# Mutations in a minibinder modelled against a DinB-like protein

The target was a bacterial DinB-like domain-containing protein, possibly a single domain of a longer chain. Its site was mostly helical and mixed basic side chains with hydrophobic and polar ones.

Target sequence: MDRRQLLKRLEEAWEALKESYAGLSDAELLEPGVAGAWSVRDVIAHVTWWEEEALTHLPLILAGGRPPRYSVTYGGIDAFNARMTAQKKDLSLAEVMGQRDEVHRRLIAFIESAPGDQVSGETRFRRRLRLDTYGHYAKHARAIRNWREQSGRSSPRLRATRPGAASPRAPGH

Starting binder, 78 residues: MREVLLRFFDRFIEIAEQGRSFRELQRELYEELKKFDVEEALKVLEEFMDEYGSELVEPFGVMVRKLLRGDISFSFSF

In silico complex, binder last:
């Protein structure tokens, strides 16, 4: 996968994430319980935080270094995410949206300037980028879509083919 | 063993992205891991996790440790 194909895949996943919360009011974006205690606003801030994490650690990987192990440095991923959520709790919704767009723009510029062999190869750089960005967006897009369906804020596309479905089925795997 | 870990970590990443079940991966990884000495394999795992430090390497490490102990009955999600 070359740089252009990577950026296309990343942009498609990013747009799918934004589409997952399209049309929600400000009040709905702030409603808790989308992913644990998190609202959509919290998910957006969390995604931005991991893009910032990529911007911090991808240069270290390019230099031959190793990113921190979150279990060693922070007591685990949940502890790391809780610290980061607490740091962003006082941002307004407008500030969260502004950071979302600004940090994403910086991420795209960074990928455009990254060494081609690091982007195209089976490298630690590409694996970390995938994990922090385009592999990460899809998980949260699914969580938001599931929450909208369960709370009666269904995606128009998902509901357009079954207008008479009265009760949501619990996934029974 | 290091090559086994990297190959299965790449598959673990793919499965996690797609929101698919880890059961088949767990079974196949167990068959590979039981070929190794447990104490040496745990040492290799720690070095691997240091090299590939990330959000996802942590649950992968949990899976590998459980499989090295012979526990194949757990369900994995994150």
């Amino acid at each position: 996968m070359d740089r252009r194909q990577l950026l296309k895949r990343l942009e498609e996943a990013w747009e799918a994430l934004k589409e997952s919360y399209a049309g929600l009011s400000d009040a709905e974006l702030l409603e808790p319980g989308v992913a644990g205690a998190w609202s959509v606003r919290d998910v957006i801030a969390h995604v931005t935080w991991w893009e910032e994490e990529a911007l911090t650690h991808l240069p270290l990987i390019l230099a031959g270094g190793r990113p921190p192990r979150y279990s060693v440095t922070y007591g685990g991923i949940d502890a790391f995410n809780a610290r980061m959520t607490a740091q962003k709790k006082d941002l307004s919704l407008a500030e969260v949206m502004g950071q979302r767009d600004e940090v994403h723009r910086r991420l795209i510029a960074f990928i455009e300037s990254a060494p081609g062999d690091q982007v195209s190869g089976e490298t630690r750089f590409r694996r970390r980028l995938r994990l922090d960005t385009y592999g990460h967006y899809a998980k949260h897009a699914r969580a938001i879509r599931n929450w909208r369906e369960q709370s009666g804020r269904s995606s128009p596309r998902l509901r357009a083919t079954r207008p008479g479905a009265a009760s949501p089925r619990a996934p029974g795997h | 063993m290091r090559e086994v870990l990297l190959r299965f970590f790449d598959r673990f990443i793919e499965i996690a992205e797609q929101g698919r079940s880890f059961r088949e991966l767990q079974r196949e990884l167990y068959e590979e891991l039981k070929k190794f000495d447990v104490e040496e394999a745990l040492k290799v795992l720690e070095e691997f996790m240091d090299e590939y430090g990330s959000e996802l390497v942590e649950p992968f490490g949990v899976m590998v440790r459980k499989l090295l102990r012979g526990d194949i009955s757990f369900s994995f999600s994150f």

All structures and binding outcomes described here were predicted computationally, and none was measured. Each candidate was built from the current lead, initially the starting binder, and its mutations were carried forward only if it ranked higher. Mutated positions always refer to the binder.

## 1. Positions 17 and 58

The first candidate combined E to Y at position 17 with E to R at position 58. E17 had formed salt bridges with target R9 and R130, and E58 had hydrogen-bonded to target S71. The pair was predicted to reduce affinity.

In a shifted pose, Y17 lay against target R9, A13 and Y134, while R58 paired with target D78 but approached the like-charged K139. Losing the E17 bridges may have contributed.

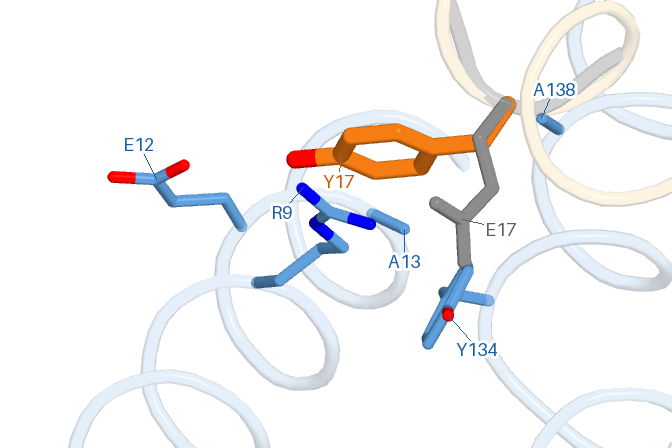
E to Y at position 17 near target R9, A13 and Y134, with the old binder overlaid on the new pose (old side chain gray, new orange, target blue). These views use one predicted model apiece and draw its polar contacts as dashes; the text goes by what most predictions agree on, which may be fewer bonds.

## 2. Positions 46 and 78

E to M at position 46 accompanied F to Q at position 78. E46 had paired with target R69, and F78 had grazed target K139. The modelled binder ended up binding worse.

M46 only brushed target R69, and Q78 made no lasting contact. The lost charge pair was a plausible cause, though neither mutation was tested alone.

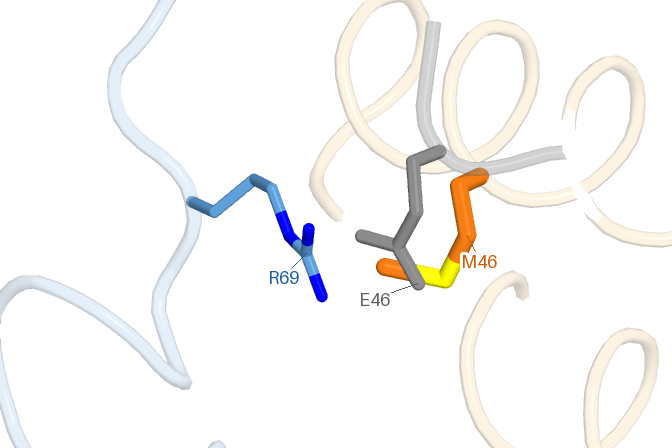
E to M at position 46, beside target R69.

## 3. Position 58

E to Q at position 58 replaced the helix 4 glutamate that hydrogen-bonded to the side chain and backbone of target S71. Predicted affinity moved upward, and this candidate became the current lead.

The pose shifted: Q58 rested on target I77 and hydrogen-bonded to D78, while binder D50 and E55 gained hydrogen bonds to target S71 and H46, respectively. A neutral amide can donate a hydrogen bond to aspartate, which probably favored this arrangement.

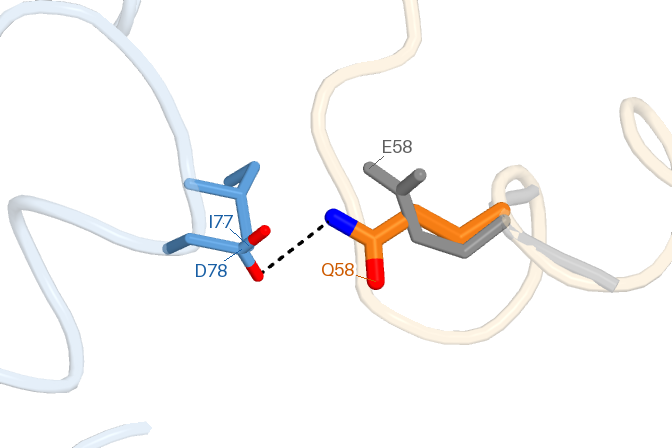
E to Q at position 58 near target I77 and D78, with the old binder overlaid on the new pose.

## 4. Position 10

D to Y at position 10 replaced a helix 1 aspartate that formed a salt bridge with target R127. The computed outcome was strongly negative for binding.

No reliable pose emerged. Tyrosine lacks the charge that complements arginine, and its ring may also have been hard to accommodate.

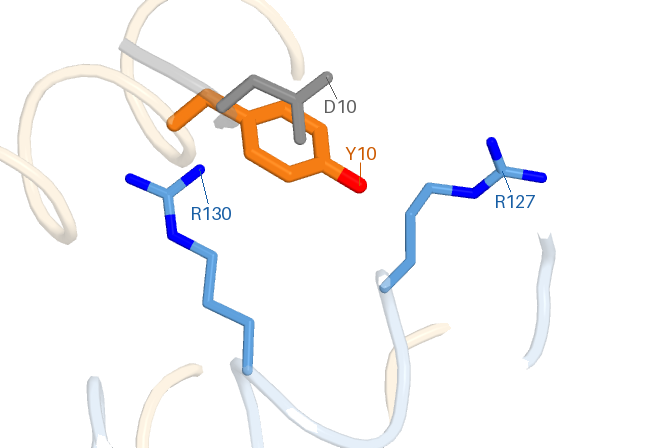
D to Y at position 10, with target R127 and R130.

## 5. Positions 9 and 13

F to T at position 9 was paired with I to D at position 13. F9 had packed against target L131, and I13 against target R130. So edited, the binder was expected to bind far less strongly.

It could not be placed with confidence. Together, the polar replacements probably stripped helix 1 of useful hydrophobic surface.

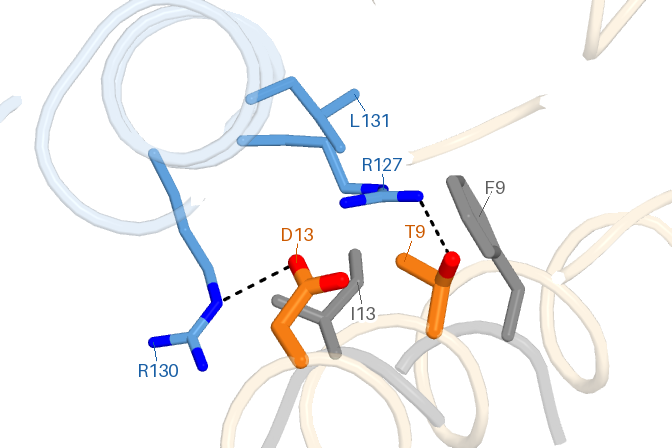
F to T at position 9 and I to D at position 13, with target R127, R130 and L131.

## 6. Position 22

F to Y at position 22 added a hydroxyl to a helix 2 residue that had no stable target contact. The mutation shifted predicted binding unfavorably.

Y22 also stayed off the target, but binder E55 lost a hydrogen bond to target H140, and binder L56 lost contact with target K139. The effect appeared to be indirect.

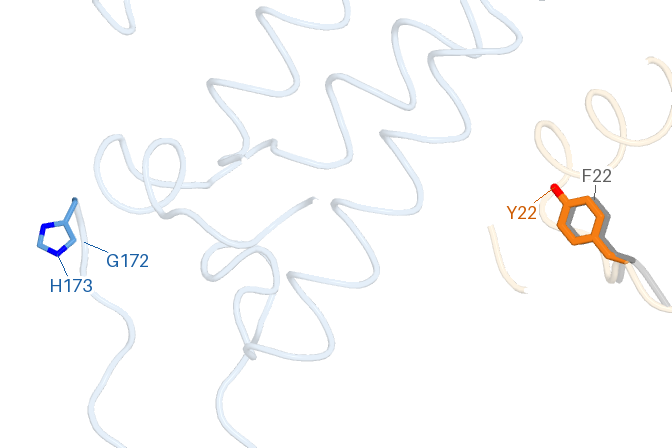
F to Y at position 22, with target G172 and H173.

## 7. Position 22

F to I at position 22 exchanged the same noncontacting ring for a branched aliphatic side chain. The change was predicted to reduce affinity sharply.

I22 did not engage the target, while binder E55 lost its hydrogen bond to target N81 and binder L56 left target G135. The ring may have supported the binder's own fold.

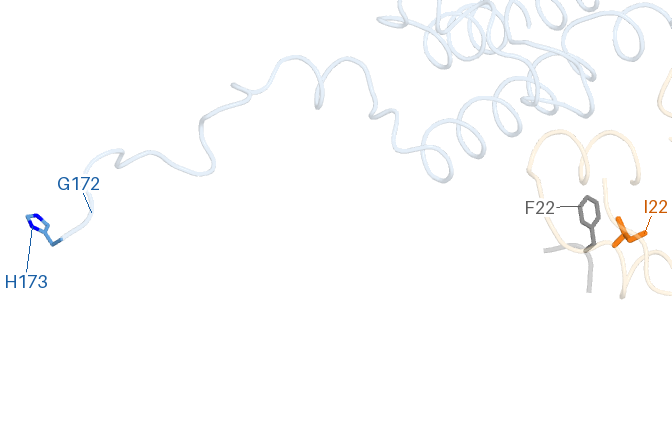
F to I at position 22, with target G172 and H173.

## 8. Position 17

E to Q at position 17 neutralized the glutamate that bridged target R9 and R130 and lay against G135 and A138. The modelled binder ended up binding much worse.

Its placement became uncertain. Because glutamine nearly preserves the shape of glutamate, the result pointed to a need for negative charge between these arginines.

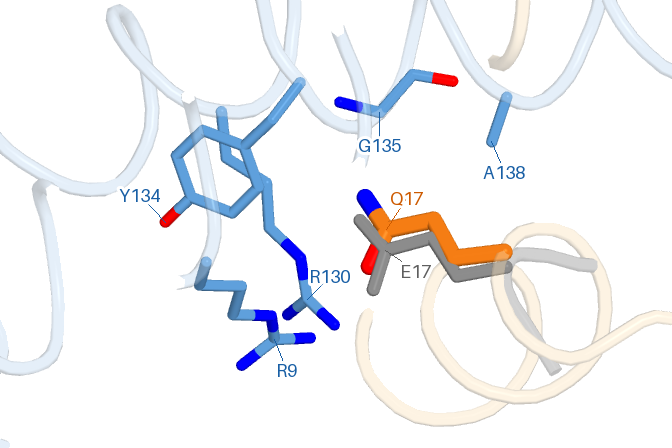
E to Q at position 17, overlaid on the earlier pose, with target R9, R130, G135 and A138.

## 9. Position 22

F to L at position 22 substituted leucine for the phenylalanine, which lacked a steady target partner. Predicted affinity fell steeply.

L22 found no partner either, and the contacts lost with tyrosine were lost again. Those losses did not explain the larger penalty. Since leucine suits helices, the missing ring seemed a likelier cause than helix disruption.

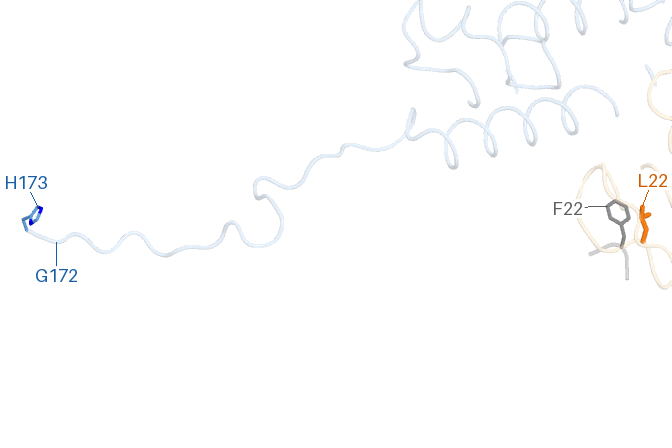
F to L at position 22, with target G172 and H173.

## 10. Positions 59 and 78

P to D at position 59 came with F to W at position 78. Neither original residue touched the target consistently in the current lead. The computed outcome was positive for binding, and both mutations were carried forward.

D59 formed a salt bridge with target K139. W78 packed against target K139, R142 and A143 and made a backbone hydrogen bond with N146, while binder R20 gained one with target R142. Charge pairing, a broader ring and removal of a helical proline could each have helped, but their contributions were not separated.

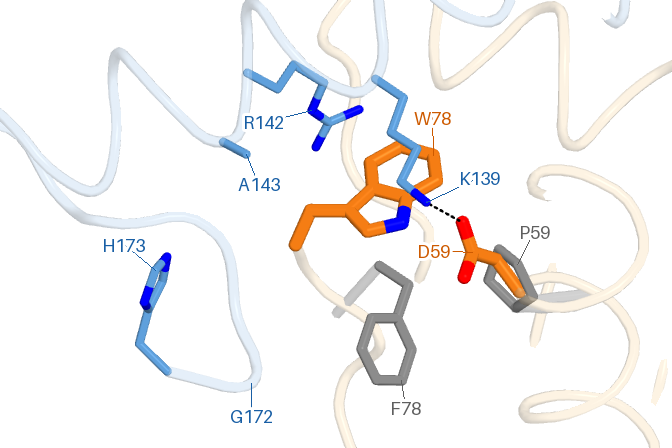
P to D at position 59 and F to W at position 78, with target K139, R142 and A143.

## 11. Position 58

Q to E at position 58 restored the starting residue where glutamine had touched target I77 and hydrogen-bonded to D78. This binder was expected to bind less strongly.

E58 kept the packing but lost the hydrogen bond, consistent with a carboxylate being a poor neighbor for target D78.

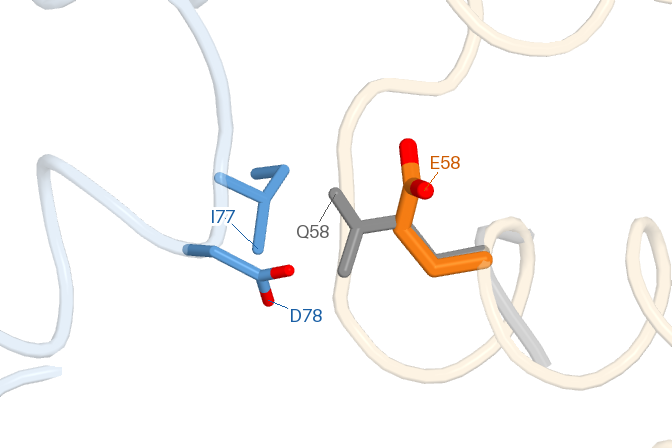
Q to E at position 58, with target I77 and D78.

## 12. Positions 14 and 50

E to K at position 14 was combined with D to M at position 50. E14 had grazed target R130, whereas D50 had paired with target R69 and hydrogen-bonded to S71. Together they shifted predicted binding unfavorably.

Both new side chains only brushed the same neighbors. Loss of the D50 polar contacts was a likely factor, although lysine near an arginine could also have hurt.

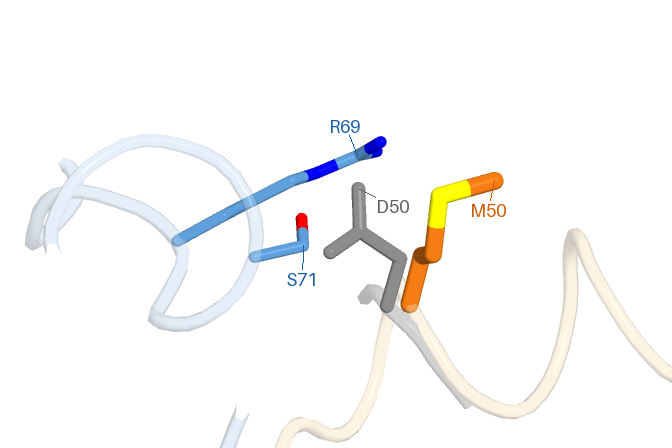
D to M at position 50, with target R69 and S71.

## 13. Position 53

G to A at position 53 added a methyl group to a loop residue that lightly touched target W50, Y70 and I77. The change was predicted to lower affinity.

A53 packed against target Y70, but binder Q58 lost its hydrogen bond to target D78, and binder E55 its packing on target H46. Even a small side chain may have displaced the adjoining helix.

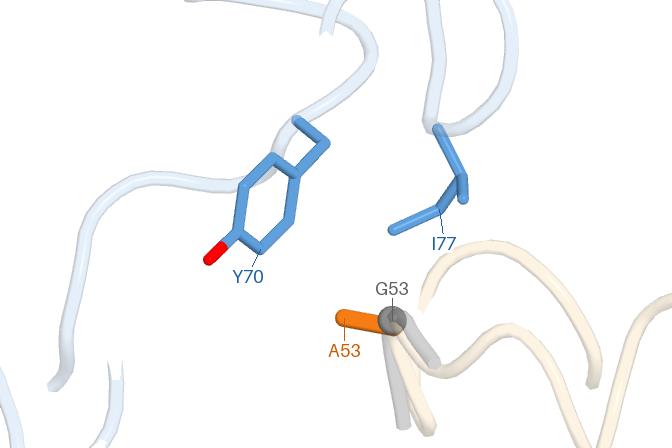
G to A at position 53, with target Y70 and I77.

## 14. Position 22

F to W at position 22 enlarged a ring that, in the current lead, just reached target R142. The modelled binder ended up binding worse.

W22 held no target contact, and binder W78 no longer packed against target R142. Like tyrosine, tryptophan cost less than the aliphatic residues had, suggesting that other rings could partly fill phenylalanine's role.

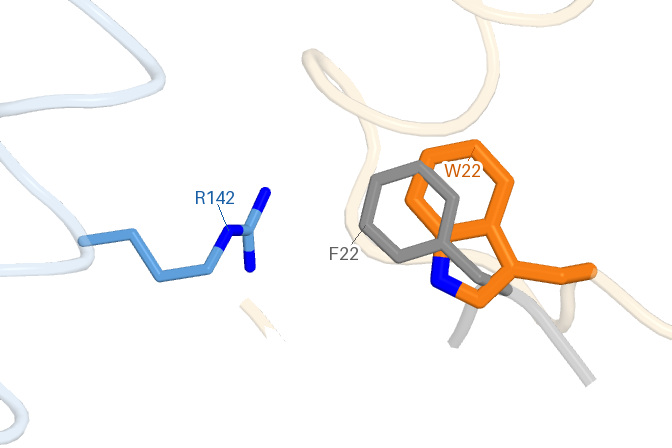
F to W at position 22, with target R142.

## 15. Position 53

G to I at position 53 put a branched side chain where glycine had skimmed target W50, Y70 and I77. Predicted affinity dropped sharply.

I53 packed against those same residues, while binder R20 lost its backbone hydrogen bond with target R142. The penalty grew from alanine to isoleucine despite added contact, suggesting that the loop needed glycine's small size or backbone freedom.

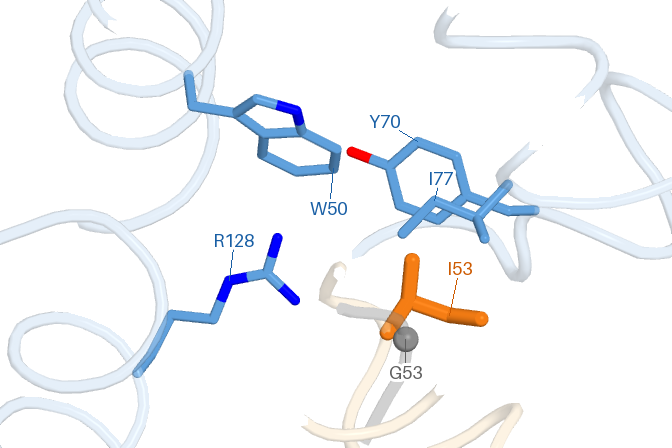
G to I at position 53, with target W50, Y70, I77 and R128.

## 16. Positions 9 and 10

F to Y at position 9 accompanied D to R at position 10. F9 had rested on target L131, and D10 had paired with target R127. The computed outcome was strongly negative for binding.

No dependable pose was obtained. A hydroxyl beside leucine, repulsion between arginines, or both could have been responsible.

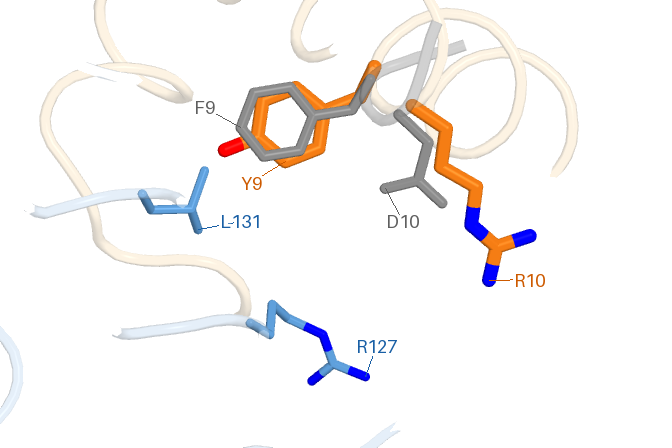
F to Y at position 9 and D to R at position 10, with target R127 and L131.

## 17. Positions 54 and 77

S to Y at position 54 was paired with S to Q at position 77, both in loops. S54 had contacted target L131, while S77 had no regular partner. The binder was expected to bind far less strongly.

The complex could not be modelled confidently. Crowding by Y54 was a reasonable inference, though an effect of Q77 was not excluded.

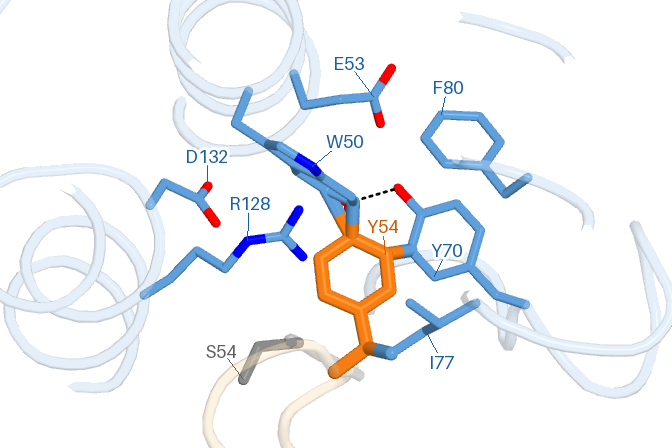
S to Y at position 54, with target W50, Y70, I77, R128 and D132.

## 18. Positions 10 and 76

D to K at position 10 came with F to M at position 76. D10 had bridged to target R127, and F76 had made no persistent contact. The pair shifted predicted binding unfavorably.

Neither new residue engaged the target. The lost salt bridge probably mattered, although it did not explain why the other position 10 candidates fared worse still.

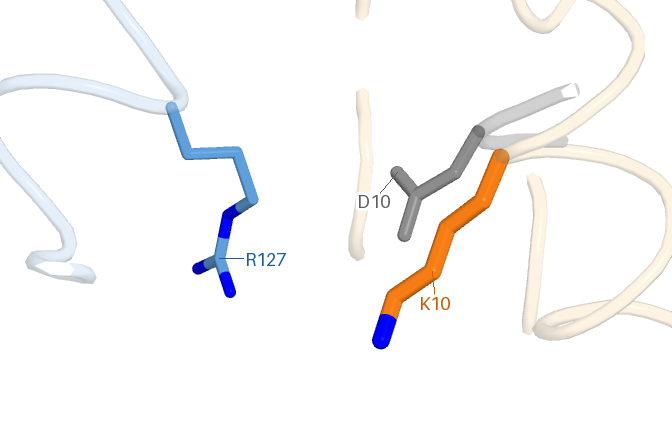
D to K at position 10, with target R127.

## The final design and the target's preferences

The best design was candidate 10, which carried E to Q at position 58, P to D at position 59 and F to W at position 78. Its predicted binding was far better than that of the starting binder, and its interface was modelled with confidence.

Final sequence: MREVLLRFFDRFIEIAEQGRSFRELQRELYEELKKFDVEEALKVLEEFMDEYGSELVQDFGVMVRKLLRGDISFSFSW

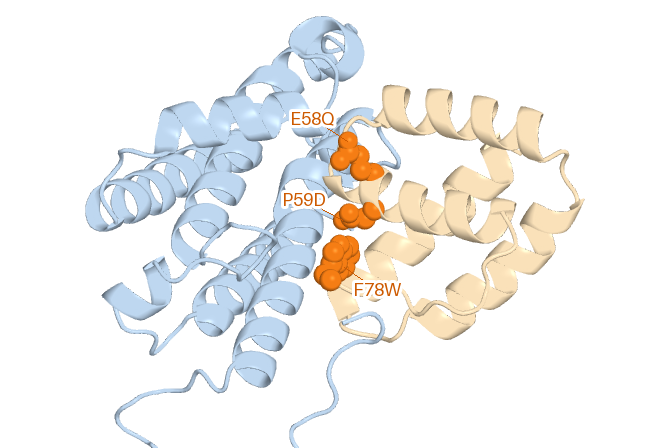
The final complex, with the target pale blue, the binder pale orange and side chains that differ from the start as orange spheres.

The predictions favored acidic binder residues facing the target's basic ones: D10 opposite R127, E17 between R9 and R130, D50 opposite R69, and E55 and D59 beside K139. The case for charge was clearest at position 17, while E55 was never varied. Near the acidic target D78 the preference changed, and neutral glutamine at position 58 outranked glutamate.

The favored design also covered target L131 with binder F9, I13, Y52 and L56, and laid a large ring, W78, across target K139, R142 and A143. Glycine at position 53 and phenylalanine at position 22 outranked every replacement despite little target contact, probably because they maintained the binder's shape.

The predictions argued against neutralizing or reversing the interface acids, enlarging position 53, or removing the ring at position 22. With less certainty, because the mutations came in pairs, they also disfavored polar residues at positions 9 and 13 and bulk at position 54.